Editing a minibinder against a DUF6916 domain-containing protein

The target is a DUF6916 domain-containing protein from Pseudomonadota, possibly a single domain of a larger protein. Its binding site is a surface of strands bordered by loops, where aromatic and aliphatic side chains lie beside polar groups and exposed backbone.

Target sequence: MSLTLTQARAALDSGFVLDLTPPLTLWLREVNPVTGPGEAFSMIFHAPAEPALSQQTYRLRHETLGEQWLFLVPLSEGGEGAVYEALFNN

Starting binder, 74 residues: MKRSRRSTEEESEFYGKINSALQRLMEESKLSGKPDEEMAEKLIEILIEEYGFSEEDIRKEFASFLEAVESALR

Predicted structure:
């Protein structure tokens, strides 16, 4: 079962850990509904600028949601750090 | 590659359906501990036949995903 919008909203401002060496924490800062057919939404994560992640599916661990495989797309955003988007279309 | 936050409806549908399909694949594969290849082929077929996505694009993303899972399980 894919993540629901309700689950995503409940995880706002929480950390999703990518098991790199050292581990990288992605912080969920936005959950945005997307207009369109079905139940679509996006999750916007903020992370340090390095290491820079490529567009790929990553295994993330979350304290309450457990293991989540999310397809992350790097976004061009102003400011320091990196921003990634995971789109859902359940 | 980096994108501006603006997504076309087509890009949002493609990436969203990919992400959701991959999550479903992993949920169905929990008992084996590895992605179920038969389930992966079924999901690929659905994305191509029912949603009209490019077979090349879909297979590239699934292959990339399966490679990432194999690497993570080492």
């Amino acid at each position: 079962m894919s993540l629901t919008l309700t689950q995503a909203r409940a995880a706002l401002d929480s950390g999703f850990v990518l098991d790199l060496t050292p581990p990288l924490t992605l912080w969920l800062r936005e959950v945005n509904p997307v207009t369109g057919p079905g139940e679509a939404f996006s999750m916007i994560f903020h992370a340090p600028a390095e290491p820079a992640l490529s567009q790929q599916t990553y295994r993330l661990r979350h304290e309450t949601l457990g293991e989540q495989w999310l397809f992350l797309v790097p976004l061009s955003e102003g400011g320091e750090g990196a921003v990634y988007e995971a789109l859902f279309n359940n | 590659m980096k994108r501006s936050r603006r997504s076309t409806e087509e890009e949002s549908e493609f990436y969203g359906k990919i992400n959701s399909a991959l999550q479903r694949l992993m949920e169905e594969s929990k008992l084996s501990g590895k992605p179920d290849e038969e389930m992966a082929e079924k999901l690929i077929e659905i994305l191509i036949e029912e949603y009209g996505f490019s077979e090349e694009d879909i297979r590239k993303e699934f292959a990339s995903f399966l490679e990432a899972v194999e690497s993570a399980l080492r």

At the start, the binder's first and third helices cover target W69 and F71, while its N-terminal loop reaches target V73 and E77. Binder N19, S20 and Q23 hydrogen-bond to the target's backbone. All structures and binding effects here are model predictions, and experiments might show otherwise. Each variant is made from, and compared with, the best design so far, called the parent.

1. With K2E and Y15A, the binder is predicted to hold the target far more firmly. In the first helix, Y15 lies against target Q55, F71 and L87, whereas alanine touches only F71. Loop position 2 loses its faint contacts. The binder shifts, bringing its L22 onto target W69 and L70. Removing the bulky ring may let the helix settle better, though neither edit is tested alone. Both are carried forward.

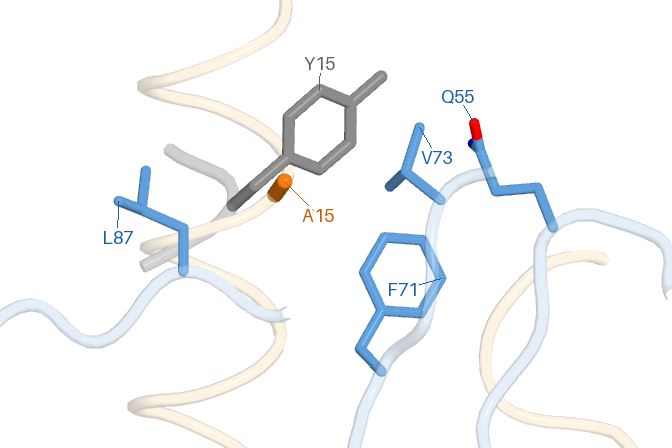
Y15A beside target Q55, F71, V73 and L87, with the old side chain gray, the new one orange and target residues blue. These views use one predicted model apiece and draw its polar contacts as dashes; some don't hold up in repeat predictions, and the text doesn't count them.

2. What the F62N and S64N variant does to predicted binding is essentially nothing. In the third helix, N62 adds a backbone hydrogen bond to target Q56 and rests on target T57. N64 keeps the serine's hydrogen bonds but leaves target W69. Binder L22 also loses some packing, so gains and losses may cancel. The parent stays.

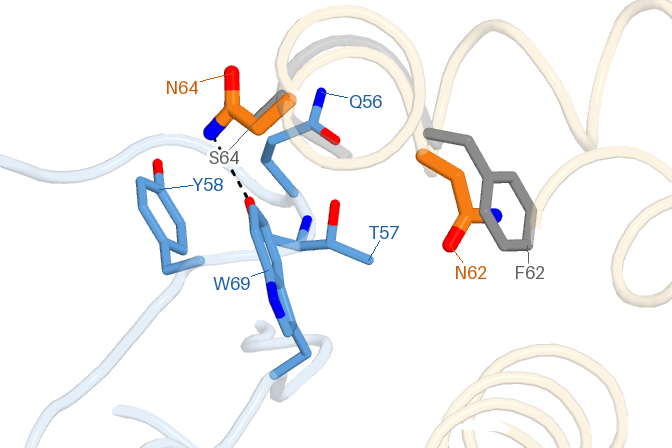
F62N and S64N with target Q56, T57, Y58 and W69.

3. Grafting M1G and E13L onto the parent improves its predicted grip on the target. The new N-terminal glycine only brushes target Q55, V73 and P74, and position 13 in the first helix gives up a faint contact with target N89. Binder R5 gains a salt bridge to target E77, but the edited residues' own contacts do not explain the improvement. Both edits are kept.

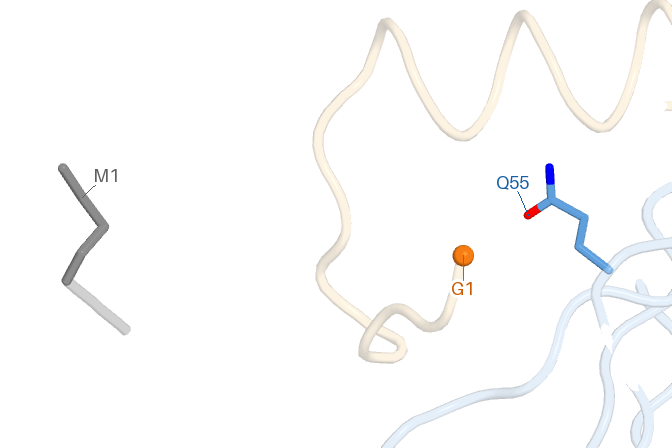
M1G near target Q55, with the old binder laid onto the new pose.

4. With K30R and V69L, the binder is expected to hold the target far less firmly. R30 in the first helix settles against target M1, which the lysine only grazes, and position 69 in the third helix has no lasting contact either way. Elsewhere, binder Q23, K60 and E61 lose hydrogen bonds to target W69, Q56 and Q55, respectively. These losses may outweigh the added contacts. Neither edit is kept.

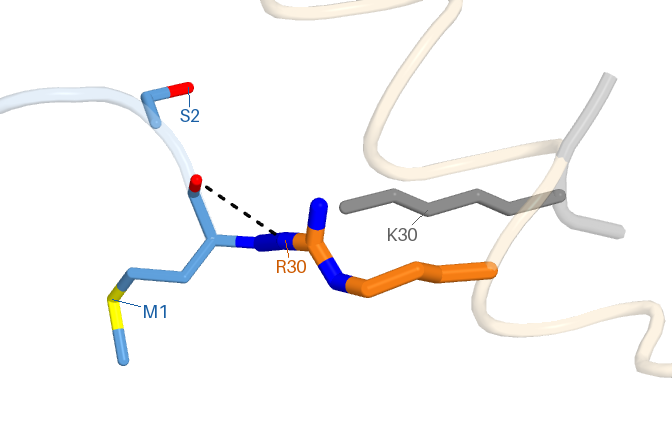
K30R beside target M1 and S2.

5. What T8A and M26V do to modelled binding is reduce it sharply. In the parent, loop residue T8 has no stable partner, while M26 in the first helix lies on target W69. Valine is shorter and less favorable in a helix, which might matter here, but the variant has no reliable bound structure in which to check. The parent is unchanged.

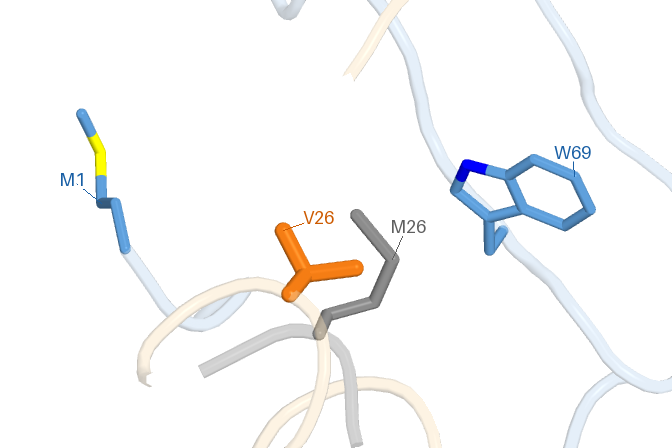
M26V with target M1 and W69.

6. Grafting A15I and S64A onto the parent greatly loosens its predicted grip, leaving its placement uncertain. Isoleucine adds branched bulk where A15 sits against target F71. Alanine removes the hydroxyl with which S64 hydrogen-bonds to the backbone of target T57. Crowding, the missing bond or both could be responsible, and the edits are dropped.

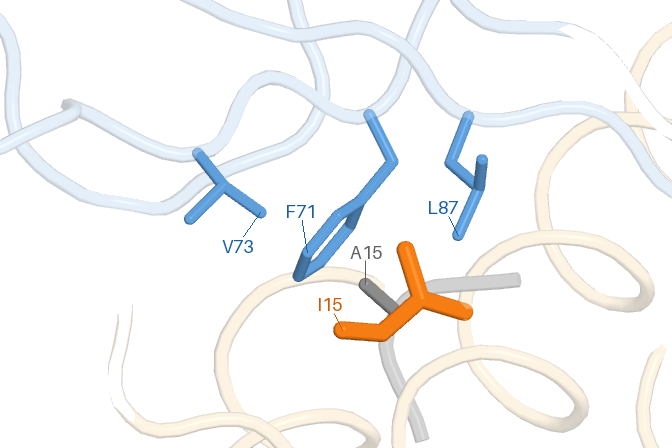
A15I facing target F71, V73 and L87.

7. With S20Q, K30R and F65L, the binder is computed to hold the target much less firmly, and no dependable complex emerges. In the parent, S20 bonds to the backbone of target N89, K30 grazes target M1, and F65 in the third helix lies against target W69. Leucine would give up that aromatic pairing, but K30R also appears in variant 4, so the cause is unclear. The parent stays.

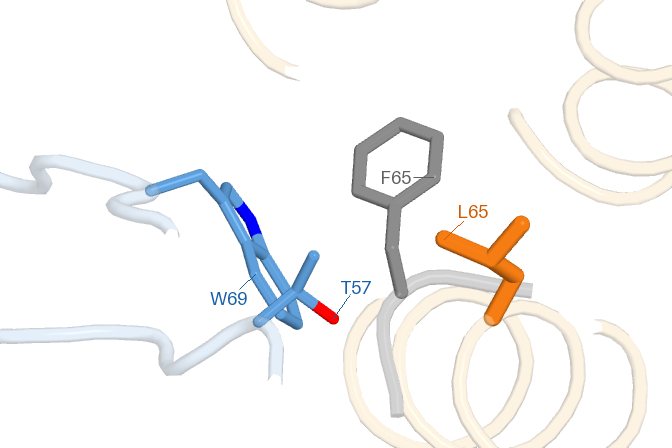
F65L near target T57 and W69, with the variant laid onto the earlier design's pose.

8. The S12A, K60M and F62Y variant strongly reduces predicted binding relative to the parent. Before the edits, S12 lightly touches target L87, F62 skims target Q56 and T57, and K60 bonds to target Q56 through its own backbone. The variant cannot be placed with confidence, and such modest side-chain contacts do not explain why. It is set aside.

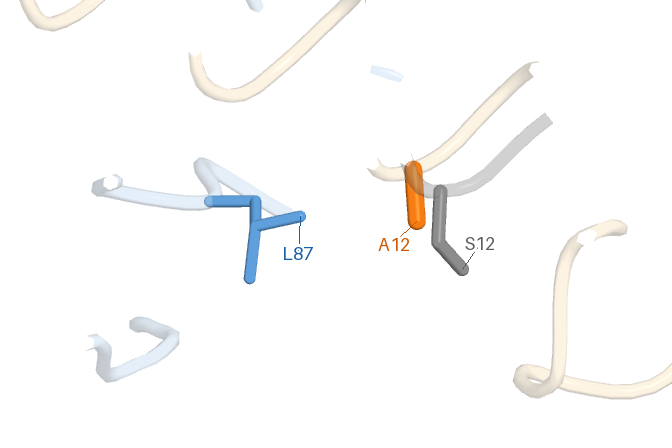
S12A next to target L87.

9. Adding R5Y, F14A and E61K to the parent loosens its modelled grip considerably. Tyrosine cannot replace the salt bridges from loop residue R5 to target E30 and E77. In the third helix, K61 still lies on target F71 and gains backbone bonds, but loses the glutamate's hydrogen bond to target Q55. F14 has no regular target contact, though it may support the binder's fold. Any of these could contribute, and none is kept.

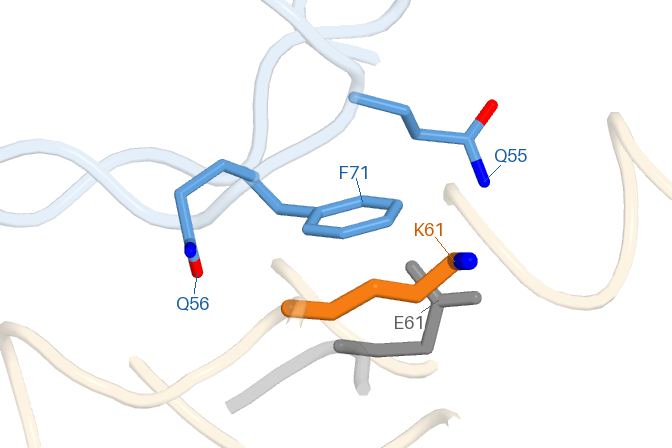
E61K with target Q55, Q56 and F71.

10. With S12R, S20Q and S29A, all in the first helix, the binder is predicted to hold the target more firmly. Where S12 scarcely reaches target L87, arginine lies against it and forms a salt bridge with target E85. A long chain with a positive tip suits this pairing of a hydrophobic and an acidic neighbor. Q20 loses the serine's bond to target N89, and position 29 stays off the interface, so R12 is the likeliest contributor, though it is not isolated. All three are carried forward.

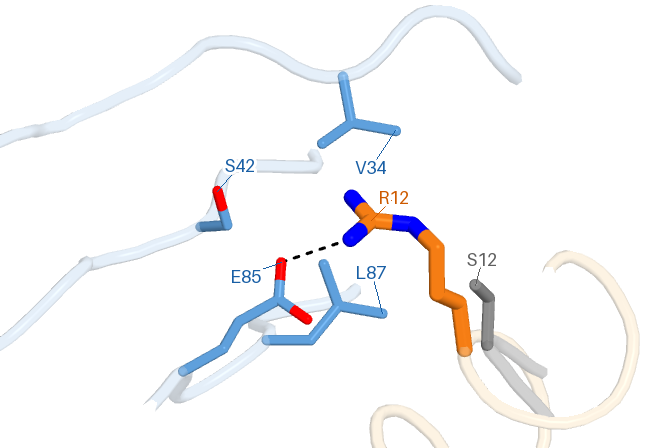
S12R among target V34, S42, E85 and L87.

11. What the M26V, E61D and V69L variant does to computed binding is improve it. V26 still meets target W69, and D61 keeps both the hydrogen bond to target Q55 and the contact with target F71. L69 has no stable partner. Binder L22 now reaches target F71 too, suggesting that shorter side chains allow a closer fit. M26V and V69L each belonged to a much poorer variant earlier, so those outcomes do not rule them out individually. All three join the parent.

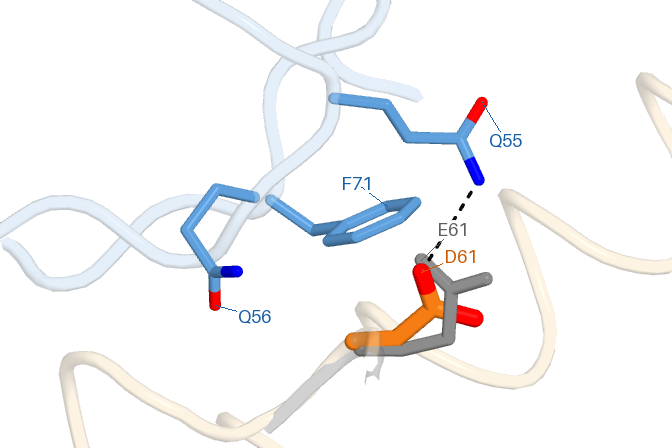
E61D beside target Q55, Q56 and F71.

12. Grafting Q23F and D61M onto the parent greatly loosens its expected grip. In the first helix, F23 touches target M1 and S2 but cannot make the glutamine's bond to the backbone of target W69. M61 lies against target Q56 and F71 but loses the bond to target Q55, and binder G16 and S64 lose backbone bonds as well. Nonpolar contact appears to be a poor substitute at one or both positions. The edits are dropped.

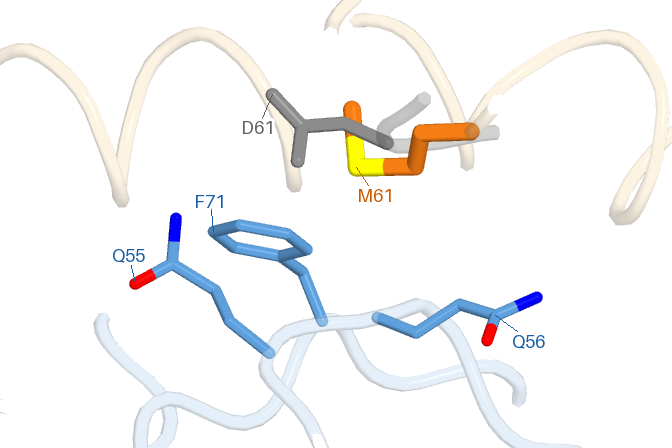
D61M with target Q55, Q56 and F71.

13. With T8A and G16A, the binder is predicted to hold the target about as firmly. Position 8 remains without a lasting contact. In the first helix, A16 exchanges the glycine's backbone bond to target N89 for packing against target L87, apparently an even trade. Since T8A and M26V are each tolerated in other company, the loss in variant 5 seems to depend on their combination or on that parent. The current parent stays.

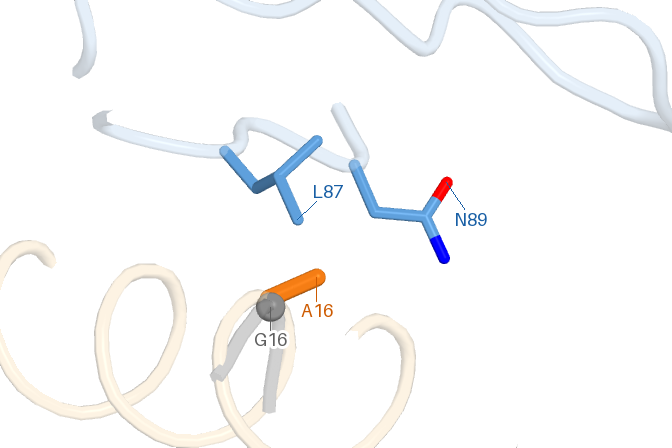
G16A near target L87 and N89.

14. The G16A and L22V variant does essentially nothing to modelled binding. A16 makes the same trade as before. L22 in the first helix spans target T57, W69, L70 and F71, while the shorter valine reaches only the first two, and binder D61 loses its contacts. New packing by binder F65 and L69, and a salt bridge from R5 to target E30, may compensate. Neither edit is kept.

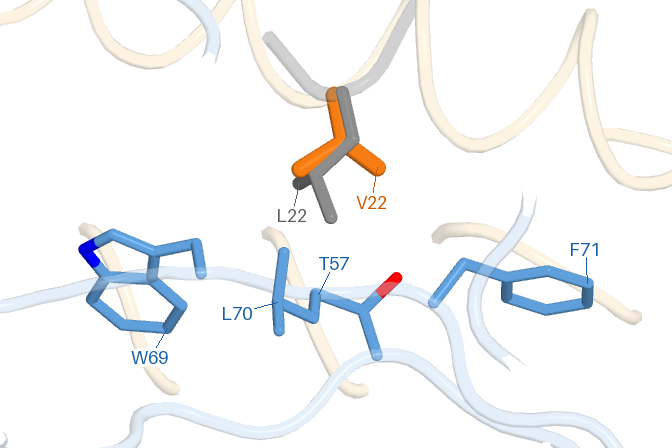
L22V facing target T57, W69, L70 and F71.

15. Grafting L22R and F65H onto the parent severely weakens its predicted grip, with no trustworthy bound arrangement. Both original side chains cover target W69, and L22 also meets target T57, L70 and F71. Burying a charge and a more polar ring on this largely hydrophobic patch is probably costly, although the two effects cannot be separated. The parent is retained.

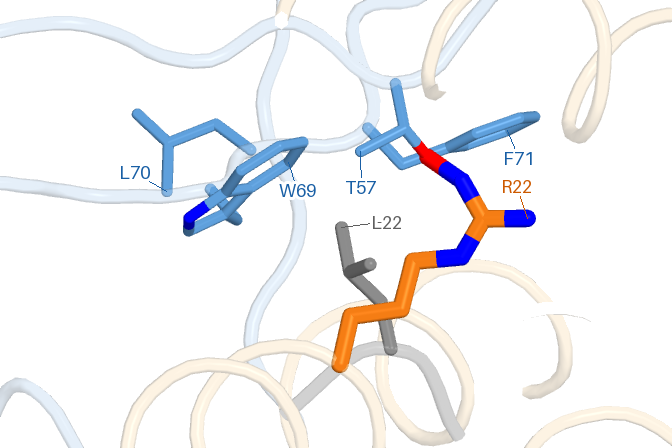
L22R with target T57, W69, L70 and F71.

16. With R6Y and G16A, the binder is expected to hold the target about as firmly as before. Loop residue R6 has no consistent partner, whereas tyrosine lies on target V73 and L75 and hydrogen-bonds to target E85. A16 again swaps its backbone bond for packing. The extra contacts bring no clear benefit, perhaps because fixing a flexible loop in place has its own cost. The parent stays.

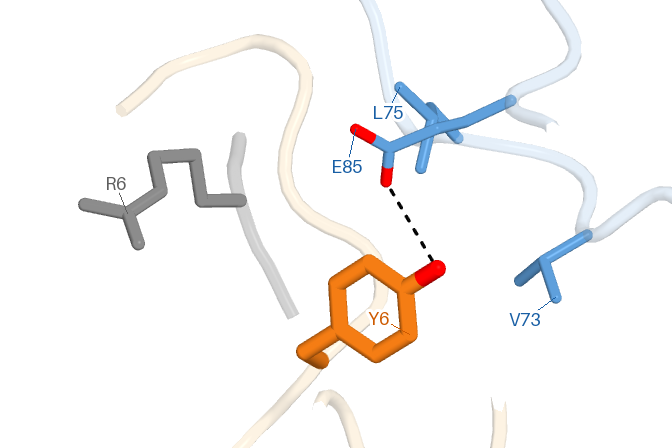
R6Y near target V73, L75 and E85, with the old binder laid onto the new pose.

17. What R5Q and N19W do to predicted binding is reduce it drastically. In this parent, R5 only skims target L75, S76 and E77. N19 in the first helix nestles against target F71 and L87 and hydrogen-bonds to the backbone of both. Tryptophan is much larger and lacks the amide's paired donor and acceptor, making it the likelier cause, though the variant's own contacts are too uncertain to read. Both edits are discarded.

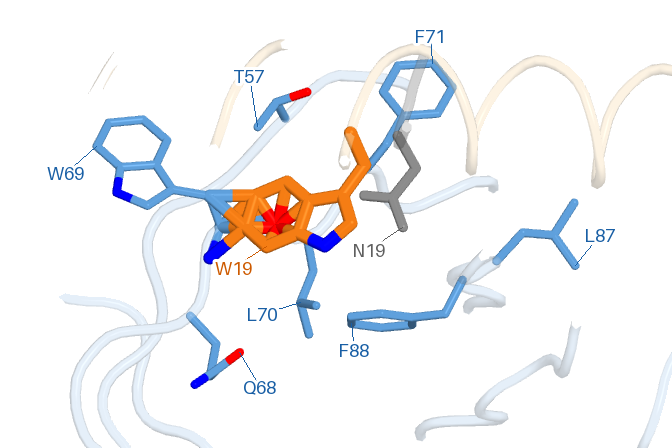
N19W among target W69, L70, F71, L87 and F88.

18. Adding G16A, E27A and E50D to the parent leaves its computed grip essentially unchanged. A16 once more meets target L87 in place of N89. Position 27 in the first helix loses a marginal touch on target M1, and position 50 in the second helix is outside the interface either way. Neither glutamate appears critical, and the edits are not carried forward.

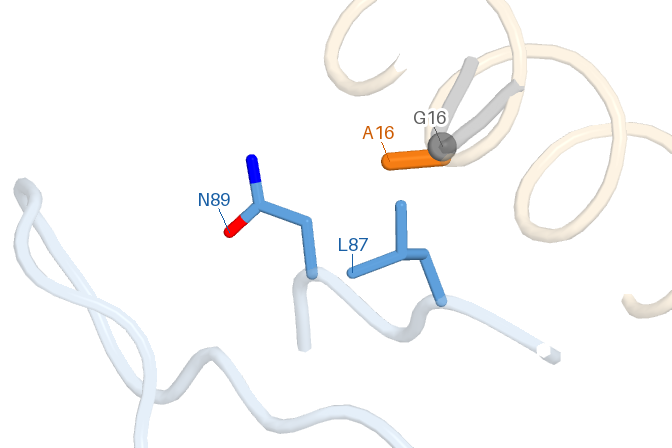
G16A beside target L87 and N89.

19. With I18V and F62Y, the binder is predicted to hold the target far less firmly, and its position is poorly defined. Valine shortens I18, a first-helix side chain resting on target F71. Tyrosine adds a hydroxyl to F62, which only brushes target Q56 and T57. F62Y also appears in variant 8, while the smaller asparagine is tolerated in variant 2, so added bulk is a possible but unproven cause. The parent stays.

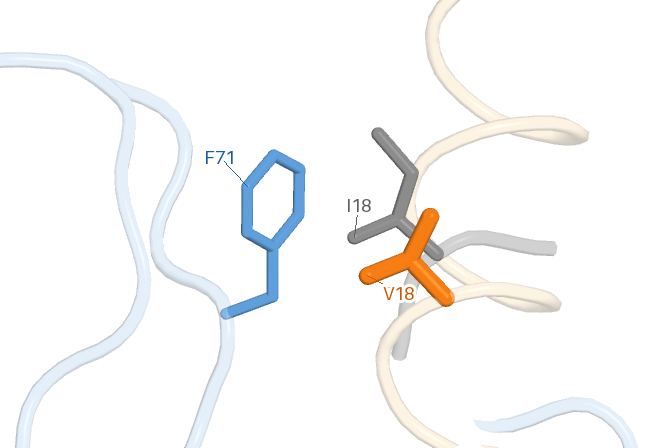
I18V next to target F71.

The best design overall is variant 11, which is predicted to bind far better than the start. It carries M1G, K2E, S12R, E13L, Y15A, S20Q, M26V, S29A, E61D and V69L.

Final binder: GERSRRSTEEERLFAGKINQALQRLVEEAKLSGKPDEEMAEKLIEILIEEYGFSEEDIRKDFASFLEALESALR

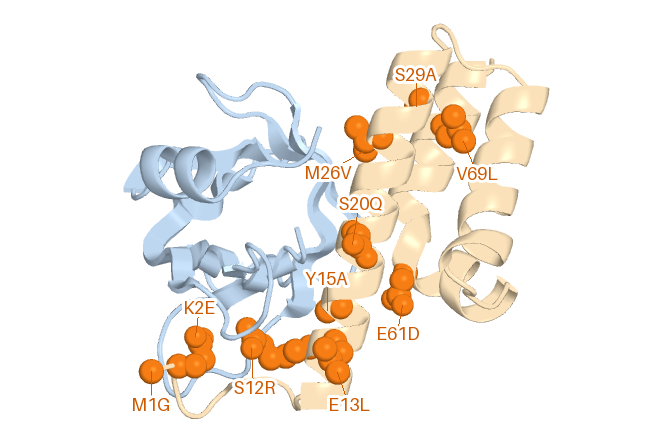
The final complex, with the target pale blue, the binder pale orange and side chains that differ from the start as orange spheres.

Against this target, the predictions favor a closely fitting hydrophobic cover over target W69 and F71. Binder A15 and I18 meet F71, binder V26, F65 and A68 meet W69, and L22 bridges the two. A small side chain appears best at 15, and position 22 accepts leucine or valine. The variant placing a charge at 22 and a polar ring at 65 fares much worse.

Around this patch, the predictions favor polar side chains that reach specific partners. The amides of binder N19 and Q23 bond to the backbone of the target's strands, and in the final design Q20 bonds to the backbone of target N89. An acidic residue at 61 pairs with target Q55, serine or asparagine at 64 bonds to target T57, and the third helix's backbone engages target Q56 and T57. Arginine at 12 suits target E85 and L87.

Changes best avoided include added bulk at binder positions 15 and 19, nonpolar replacements at 23, 61 and 64, tyrosine at 62 and arginine at 30. Each caution is inferred from variants with several edits. Extra contacts at the rim do not reliably improve predicted binding, and they appear to matter less than preserving the central packing and its surrounding hydrogen bonds.